Cystatin domain-containing protein from the snail Pomacea canaliculata posed a problem of mixed chemistry. The site put greasy valine, isoleucine and leucine side chains next to glycine-rich loops and a cluster of charged residues, so a nanobody had to cover nonpolar surface while accommodating the polar groups around it. All structures here were predicted, and every verdict on binding came from computation on those models, with nothing measured.

Target sequence: MEQENQMCGGLTKTRDAGEKEQALADKVRPSLEKEEGKTFPKYVATKYRSQVVNGINYFIKIDVAEPQSFIHAKIFRPLPGSNQDVTLEKYEKGHTASDEIQYIP

Starting nanobody: QVQLVETGGGLVQAGGSLRLSCAASGNISSIYGMGWFRQAPGKQRELVAAIYSGGITLYADSVKGRFTISRDNTKGSVYLQMNSLKPEDTAVYYCAASVDDPDLEEDGYWGRGTQVTVSS

Predicted structure:
């Protein structure tokens, strides 16, 4: 097997979240609510950035309303046709509406 | 707008090779990624290989080591070298391109497809 250049792509520009990004956020909602120990009264994807890896990492800004914050979630979407599931990789809570989405290591 | 045309499909015996080509036209300077999907009758379309700005390549596990994707940045063309072909590689192969985003499937432009048939 040839050794390939295994660089990750850079983060794309921030874009408005649409139906696709909401669906990805919805798939990881149970994991987020379990980690936070509560159900969110609001759960609306608003903005996102993406990164090519072995799949696509989505960094989604989610409006959860209570108690004052947005969540930035790092969500991995595997390659189409793989047997892998969408997973929540990491998240940051306590963000504001105006905070820029940054890379989450 | 981007338009994609696939060529190079055909009938080949198991163990053989084929090379697919995809030519892009239109606003090709805005293409972020290009790739190949395939769909066999009665099955869901699956990613085979993709190549992105910066040279990052992705392959489905089922084709790693057998297929190689490459790109001519100046022409907006993408190629798929398919070696050690198996009957389960039989499918219509579609070229796809994304503009300003890595998501080939949801935000991509698609060719009409080219048939690859691998006989046992």
């Amino acid at each position: 097997m040839e050794q390939e250049n295994q660089m990750c792509g850079g983060l794309t520009k921030t874009r408005d979240a649409g139906e696709k990004e909401q669906a990805l956020a919805d798939k990881v909602r149970p994991s987020l609510e379990k980690e936070e120990g509560k159900t969110f009264p609001k759960y609306v994807a608003t903005k996102y950035r993406s990164q090519v890896v072995n799949g696509i990492n989505y960094f989604i800004k989610i409006d959860v309303a209570e108690p004052q914050s947005f969540i930035h979630a790092k969500i991995f979407r595997p390659l189409p046709g793989s047997n892998q599931d969408v997973t929540l990789e990491k998240y940051e809570k306590g963000h504001t509406a105006s905070d820029e989405i940054q890379y989450i290591p | 707008q981007v338009q994609l045309v696939e060529t190079g499909g055909g009938l080949v015996q198991a163990g053989g090779s084929l090379r697919l080509s995809c030519a892009a036209s239109g606003n090709i300077s805005s293409i972020y990624g290009m790739g190949w999907f395939r769909q066999a009758p009665g099955k869901q379309r699956e990613l085979v290989a993709a190549i992105y700005s910066g040279g990052i390549t992705l392959y489905a596990d089922s084709v790693k080591g057998r297929f190689t994707i490459s790109r001519d940045n100046t022409k907006g063309s993408v190629y798929l070298q398919m070696n050690s072909l198996k009957p389960e590689d039989t499918a219509v192969y579609y070229c796809a391109a994304s503009v300003d985003d890595p998501d080939l499937e949801e935000d991509g432009y698609w060719g009409r497809g080219t048939q690859v048939t691998v006989s046992s």

Numbering runs sequentially along each chain, without an antibody scheme. In the starting model, the binder's CDR2 lay against target M7, C8, V52, N54 and L79, its acidic CDR3 faced target K20 and R77, and framework F37 and L47 met target P80. Each trial was built on and compared with the best design so far, the incumbent.

Trial 1 combined L58V and D107W. Binder L58 in CDR2 rested against target N54 and L79, while D107 in CDR3 formed a salt bridge with target K20. Swapped into the incumbent, the pair impaired predicted binding. No reliable pose emerged, so the shorter reach of valine and the bulk of tryptophan both remained suspects.

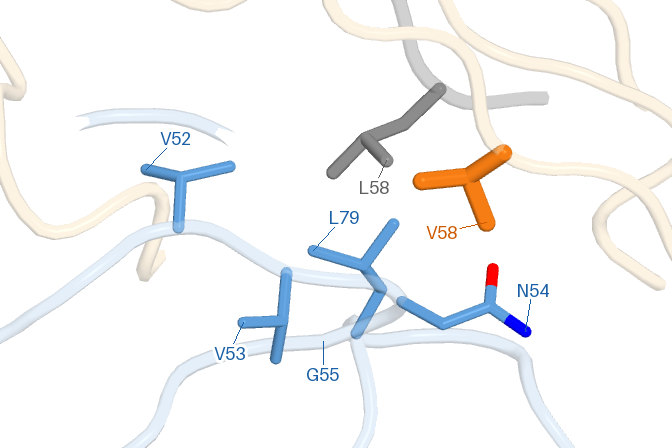
L58V near target V52, N54 and L79, with the old side chain gray, the new one orange and target residues blue. Throughout, dashed lines are the polar contacts of just the one model drawn; some don't hold up in repeat predictions, and the text doesn't count them.

Trial 2 made D103Q and D107E in CDR3. Binder D103 formed salt bridges with target K20 and R77 and a hydrogen bond to target Y58; D107 also paired with K20. Modelled with the target, the variant seemed a weaker binder and could not be placed confidently. Neutral glutamine cannot form a salt bridge, a plausible cost, though the longer acid at 107 may have contributed.

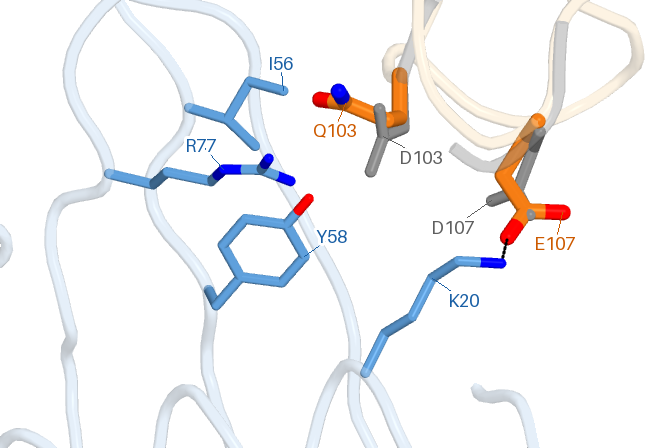
D103Q and D107E with target K20, Y58 and R77.

Trial 3 tried Y52T and Y59L in CDR2. Binder Y52 leaned on target V52, and Y59 only grazed target E4 and L79. The result was a large loss of predicted affinity. The model found no convincing arrangement; perhaps threonine was too small to cover the valine, but two aromatic rings had gone at once.

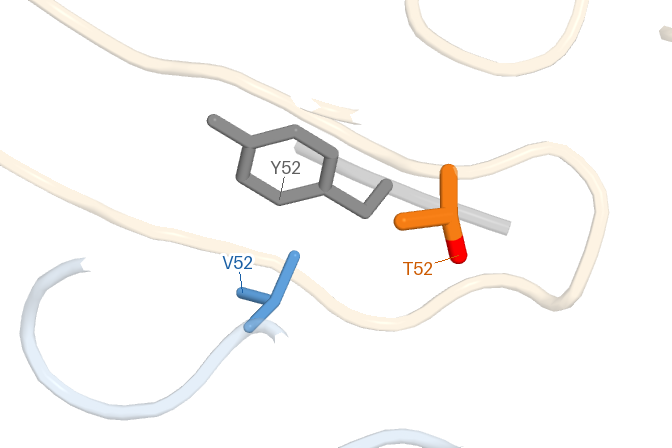
Y52T beside target V52.

Trial 4 exchanged acids in CDR3 with D100E and E106D. Binder D100 brushed target R15, and E106 lay against target K20. Predicted engagement remained about steady, and the incumbent stayed. E100 gained a salt bridge with target K13, while D106 kept the K20 contact and paired with target R77. Such exposed ion pairs compete with water, which may be why they added no clear benefit.

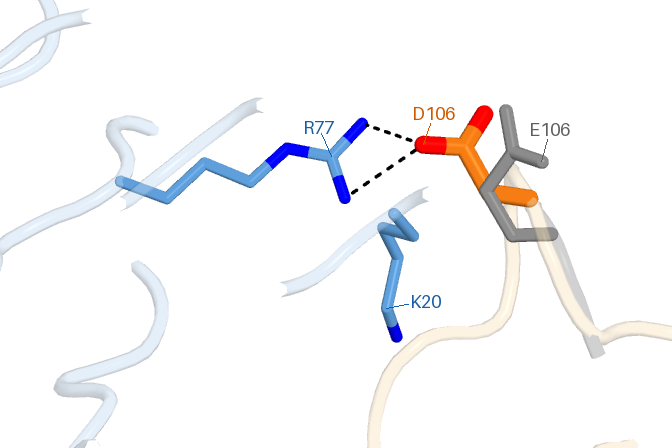
E106D with target K20 and R77.

Trial 5 introduced Y32D in CDR1 and I56R in CDR2. Binder Y32 lightly touched target G10 and V52, and I56 sat against target M7 and C8. With these mutations, recognition was predicted to deteriorate sharply. No dependable pose remained. Both put charge beside largely nonpolar surface, where shedding water would probably go uncompensated.

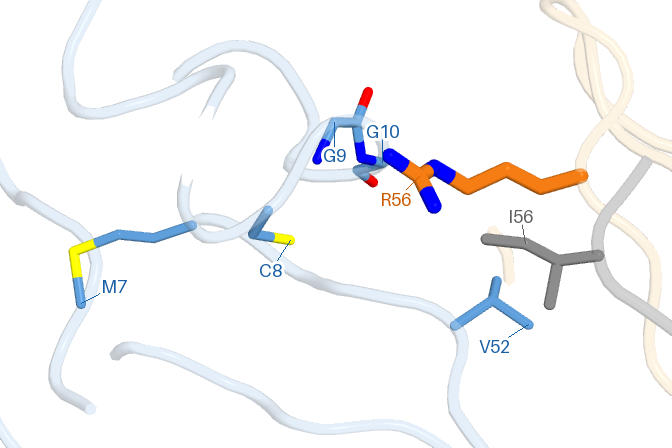
I56R near target M7, C8 and V52.

Trial 6 paired Y52G with D103E. The binder's tyrosine covered target V52, and its aspartate engaged target K20, R77 and Y58. The change weakened modelled binding and left the placement uncertain. Glycine removed the ring and could have loosened CDR2, while glutamate kept the charge but may have carried it too far out.

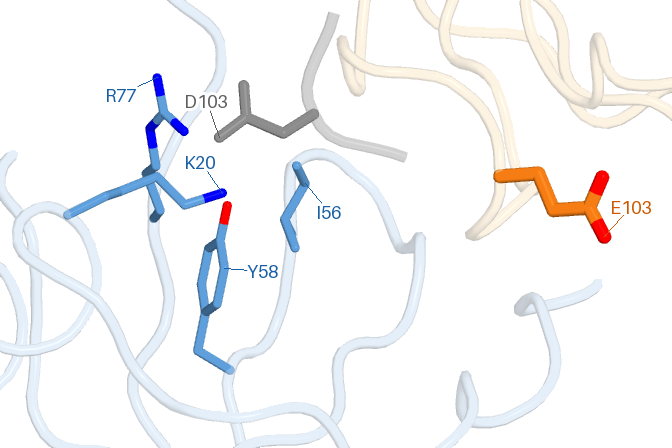
D103E laid onto the earlier design's pose, with target K20, Y58 and R77.

Trial 7 made I56V and P102M. Binder I56 contacted target M7 and C8, and P102 in CDR3 nestled against the strand residues S50, V52 and I56 of the target. In the model, this variant seemed a much weaker binder, with no trustworthy pose. Methionine is nonpolar but lacks proline's compact shape and backbone restraint, which could have mattered, as could the trimming at 56.

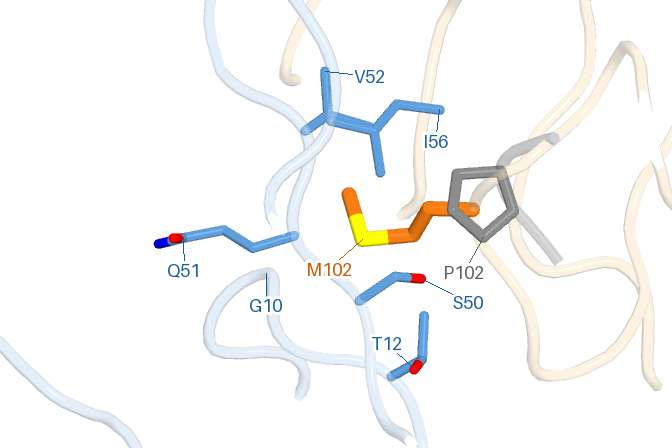
P102M with target S50, V52 and I56.

Trial 8 combined I56L and L58Q in CDR2. Binder I56 lay on target M7 and C8, and L58 on target N54 and L79. Predicted affinity rose, and this variant became the incumbent. L56 now met target V52. Q58 touched target V52 and L79 and hydrogen bonded to the backbone of target V53 and G55, while framework E46 picked up target G81. Glutamine plausibly suited this loop by offering a nonpolar stem and an amide for exposed backbone, although the two mutations shared the credit.

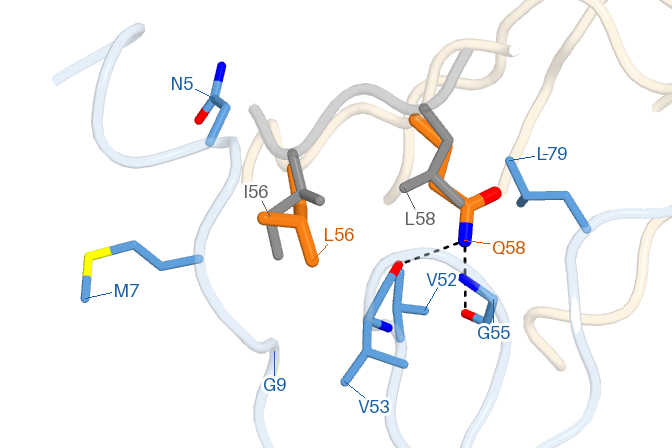
L58Q and I56L with target V52, V53, G55 and L79.

Trial 9 tried Y32L and Q58I. Binder Y32 skimmed target T12, and Q58 held its new backbone hydrogen bonds alongside target V52 and L79. Modelled engagement faded. L32 still skimmed T12, but I58 kept only L79, and the pose shifted. Binder D100 met target R15, and D101 met target Y48 while approaching the like-charged target E21. Framework E46 lost target G81, and L47 lost target L79 and a backbone hydrogen bond to P80. Isoleucine's inability to bond with the loop was a likely contributor.

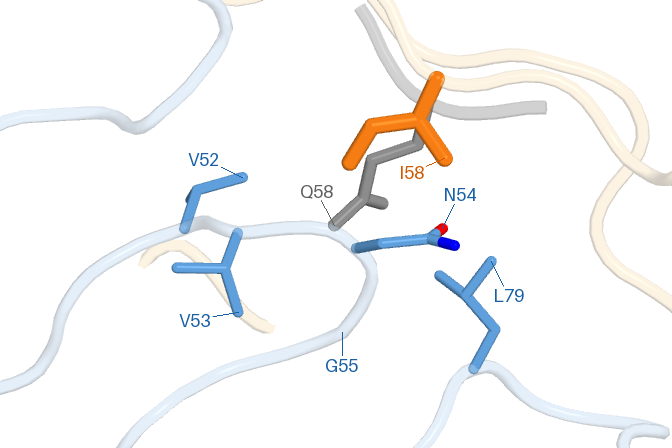
Q58I with target V53, G55 and L79.

Trial 10 made L56Y and Q58N. Binder L56 touched target V52, and Q58 spanned target V52, V53, G55 and L79. Recognition was predicted to deteriorate. Y56 spread along target Q6 through G9 and hydrogen bonded to the backbone of N5 and C8, and binder Y32 settled against target T12. The shorter N58 kept V53 and L79 but missed V52 and G55, and the same framework contacts disappeared as in trial 9. New contacts on the target's possibly mobile N-terminal segment apparently did not repay those losses.

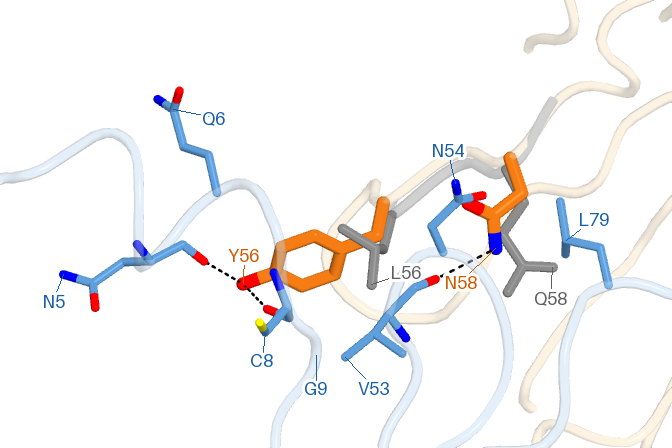
L56Y and Q58N with target N5, C8, V53 and L79.

Trial 11 tested P102R alone. The binder's proline fitted against target T12, S50, V52 and I56. Placed in the incumbent, this mutation severely impaired predicted binding, and no pose could be trusted. A long, charged side chain was presumably a poor match for this mostly nonpolar spot, and CDR3 also lost proline's rigidity.

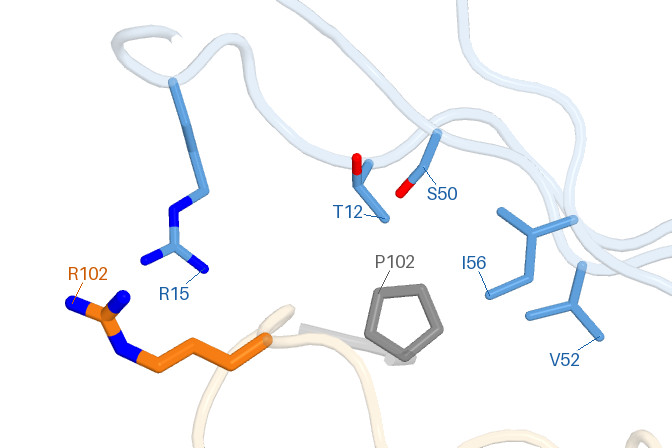
P102R laid onto the earlier design's pose, with target T12, R15, S50, V52 and I56.

Trial 12 tested P102E, replacing the same proline against target T12, S50, V52 and I56. The modelled variant seemed a far weaker binder and had no settled placement. Since both charges fared badly, the sign was probably less important than losing a small, rigid, nonpolar ring.

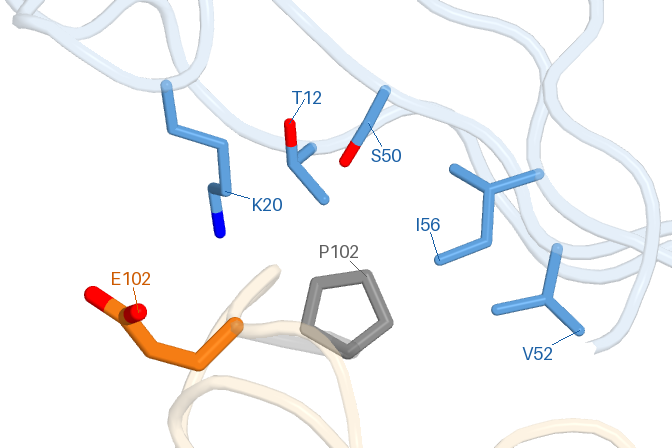
P102E with target T12, S50, V52 and I56.

Trial 13 made D101T in CDR3. In the incumbent, binder D101 formed salt bridges with target R15 and K20 and a hydrogen bond to target Y48. The outcome was a gain in predicted affinity, and T101 was carried forward. It made no persistent target contact, so the contacts did not explain the gain. Threonine might have eased repulsion within the acidic loop or favored a better loop shape.

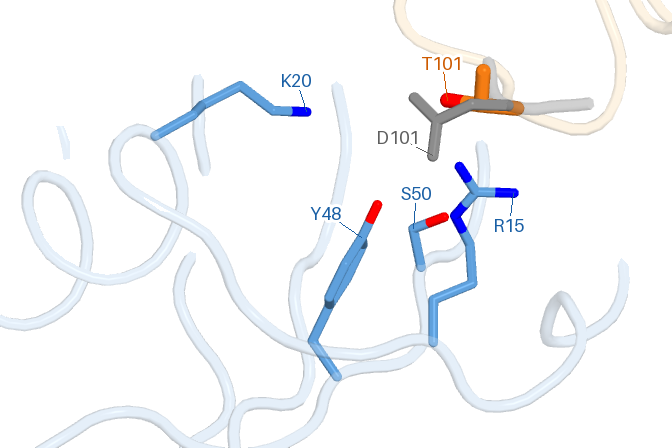
D101T with target R15, K20 and Y48.

Trial 14 combined P102Q and D103E. Binder P102 sat against target S50, V52 and I56, and D103 bonded with target K20, R77 and Y58. Predicted engagement fell steeply, with no credible pose. The drop resembled the other proline replacements, suggesting that even a neutral substitute fitted poorly, though D103E could have added to it.

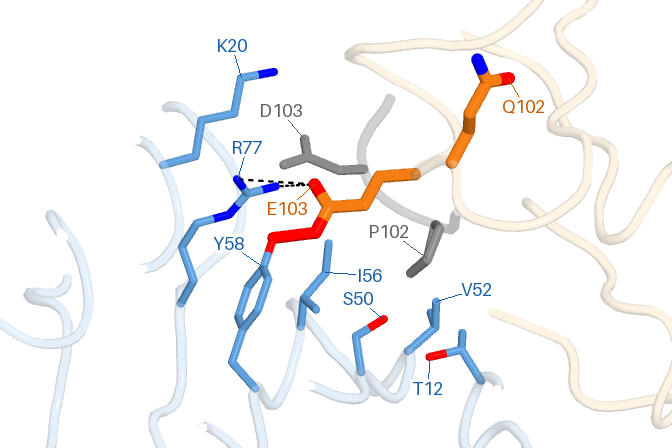
D103E and P102Q with target K20, V52, I56, Y58 and R77.

Trial 15 paired Y52F with D107N. Binder Y52 lay against target V52, and D107 formed a salt bridge with target K20. Recognition was predicted to improve, and both mutations entered the incumbent. F52 kept the valine contact, while N107 had no lasting partner. Binder D103 lost its hydrogen bond to target Y58, and E106 came near the like-charged target E21. These contacts offered no explanation; a more hydrophobic ring or a less acidic CDR3 might have helped.

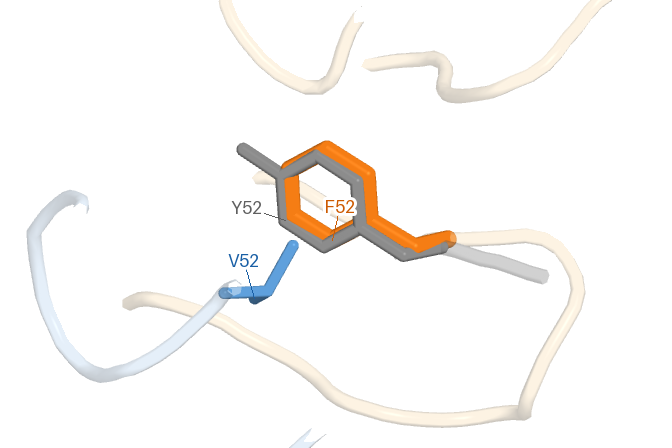
Y52F beside target V52.

Trial 16 made F52Y and P102R. Binder F52 touched target V52, and P102 touched target S50, V52 and I56. Put into the incumbent, the pair greatly impaired predicted binding. Y52 retained its contact. R102 reached target T12 and V52 but lost S50 and I56, and brought its positive charge near target R15. Given trial 11, arginine was the likelier cause, with repulsion possibly compounding a poor fit.

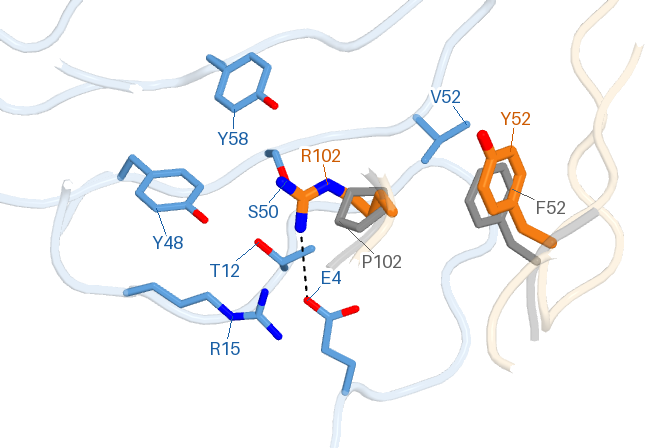
P102R and F52Y with target T12, R15, S50 and V52.

Trial 17 introduced D103W and E106W. Binder D103 paired with target R77, whereas E106 sat close to target E21. As modelled, this variant seemed a much weaker binder and yielded no reliable complex. Any relief of repulsion at 106 was probably outweighed by losing the salt bridge and crowding a polar region with large rings.

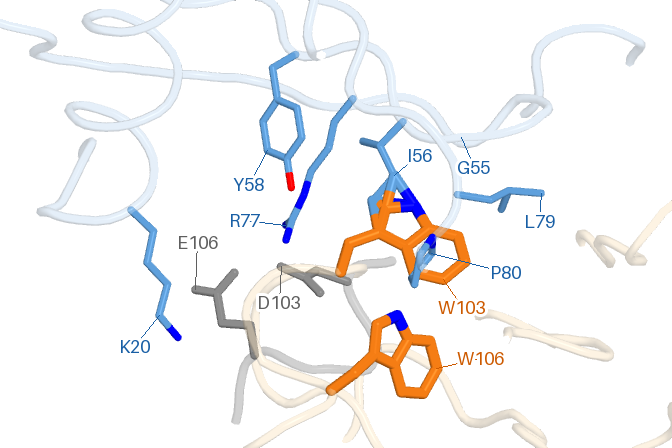
D103W and E106W with target K20, Y58, R77 and P80.

Trial 18 made Q58F and Y59N. Binder Q58 touched target V52 and L79 and bonded to the backbone of V53 and G55, while the backbone of Y59 hydrogen bonded to target N54. Predicted affinity dropped heavily, and the pose was unresolved. Phenylalanine could not replace the amide's hydrogen bonds, and removing the neighboring ring may have unsettled CDR2.

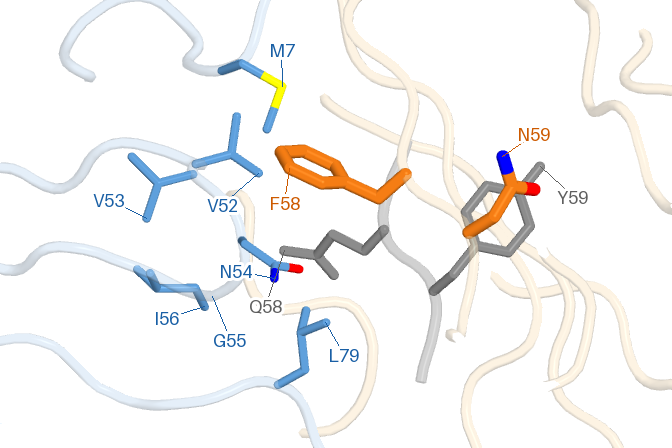
Q58F and Y59N with target V53, N54, G55 and L79.

The best design overall came from trial 15 and carried Y52F, I56L, L58Q, D101T and D107N. It was predicted to bind far better than the start, although its modelled interface was only moderately confident.

Final nanobody: QVQLVETGGGLVQAGGSLRLSCAASGNISSIYGMGWFRQAPGKQRELVAAIFSGGLTQYADSVKGRFTISRDNTKGSVYLQMNSLKPEDTAVYYCAASVDTPDLEENGYWGRGTQVTVSS

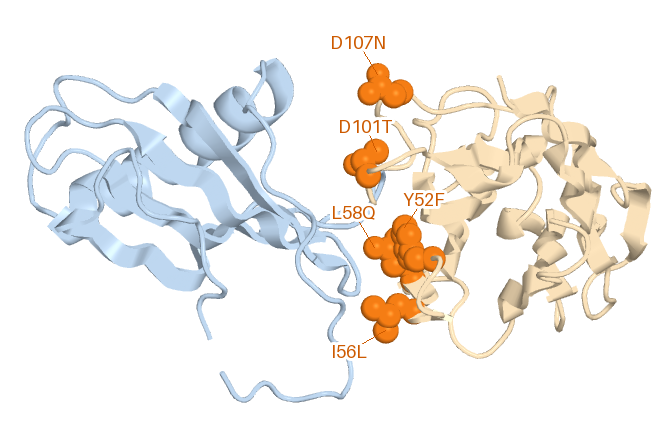
The whole final complex, with the target pale blue, the binder pale orange and side chains that differ from the start as orange spheres.

The predictions favored nonpolar cover around target V52, supplied by binder F52, L56 and P102. Proline at 102 had the firmest support, since every variant replacing it fared far worse, including the single mutations. At binder position 58 they favored glutamine, long enough to touch target L79 and bond to the backbone of V53 and G55; variants with isoleucine, asparagine or phenylalanine there all lost ground. They also favored an aromatic ring at 52 and aspartate at 103 facing target R77, although the evidence at 52, 58 and 103 came from paired mutations. Framework F37, E46 and L47 completed the interface along target L79 to G81, and Y59 offered its backbone to target N54.

The models argued against charge beside the nonpolar patch, bulky rings in place of the CDR3 acids, and new contacts gained at the framework's expense. Extra salt bridges were no guarantee of better predicted binding, and the favored design had neutral, polar side chains at 101 and 107.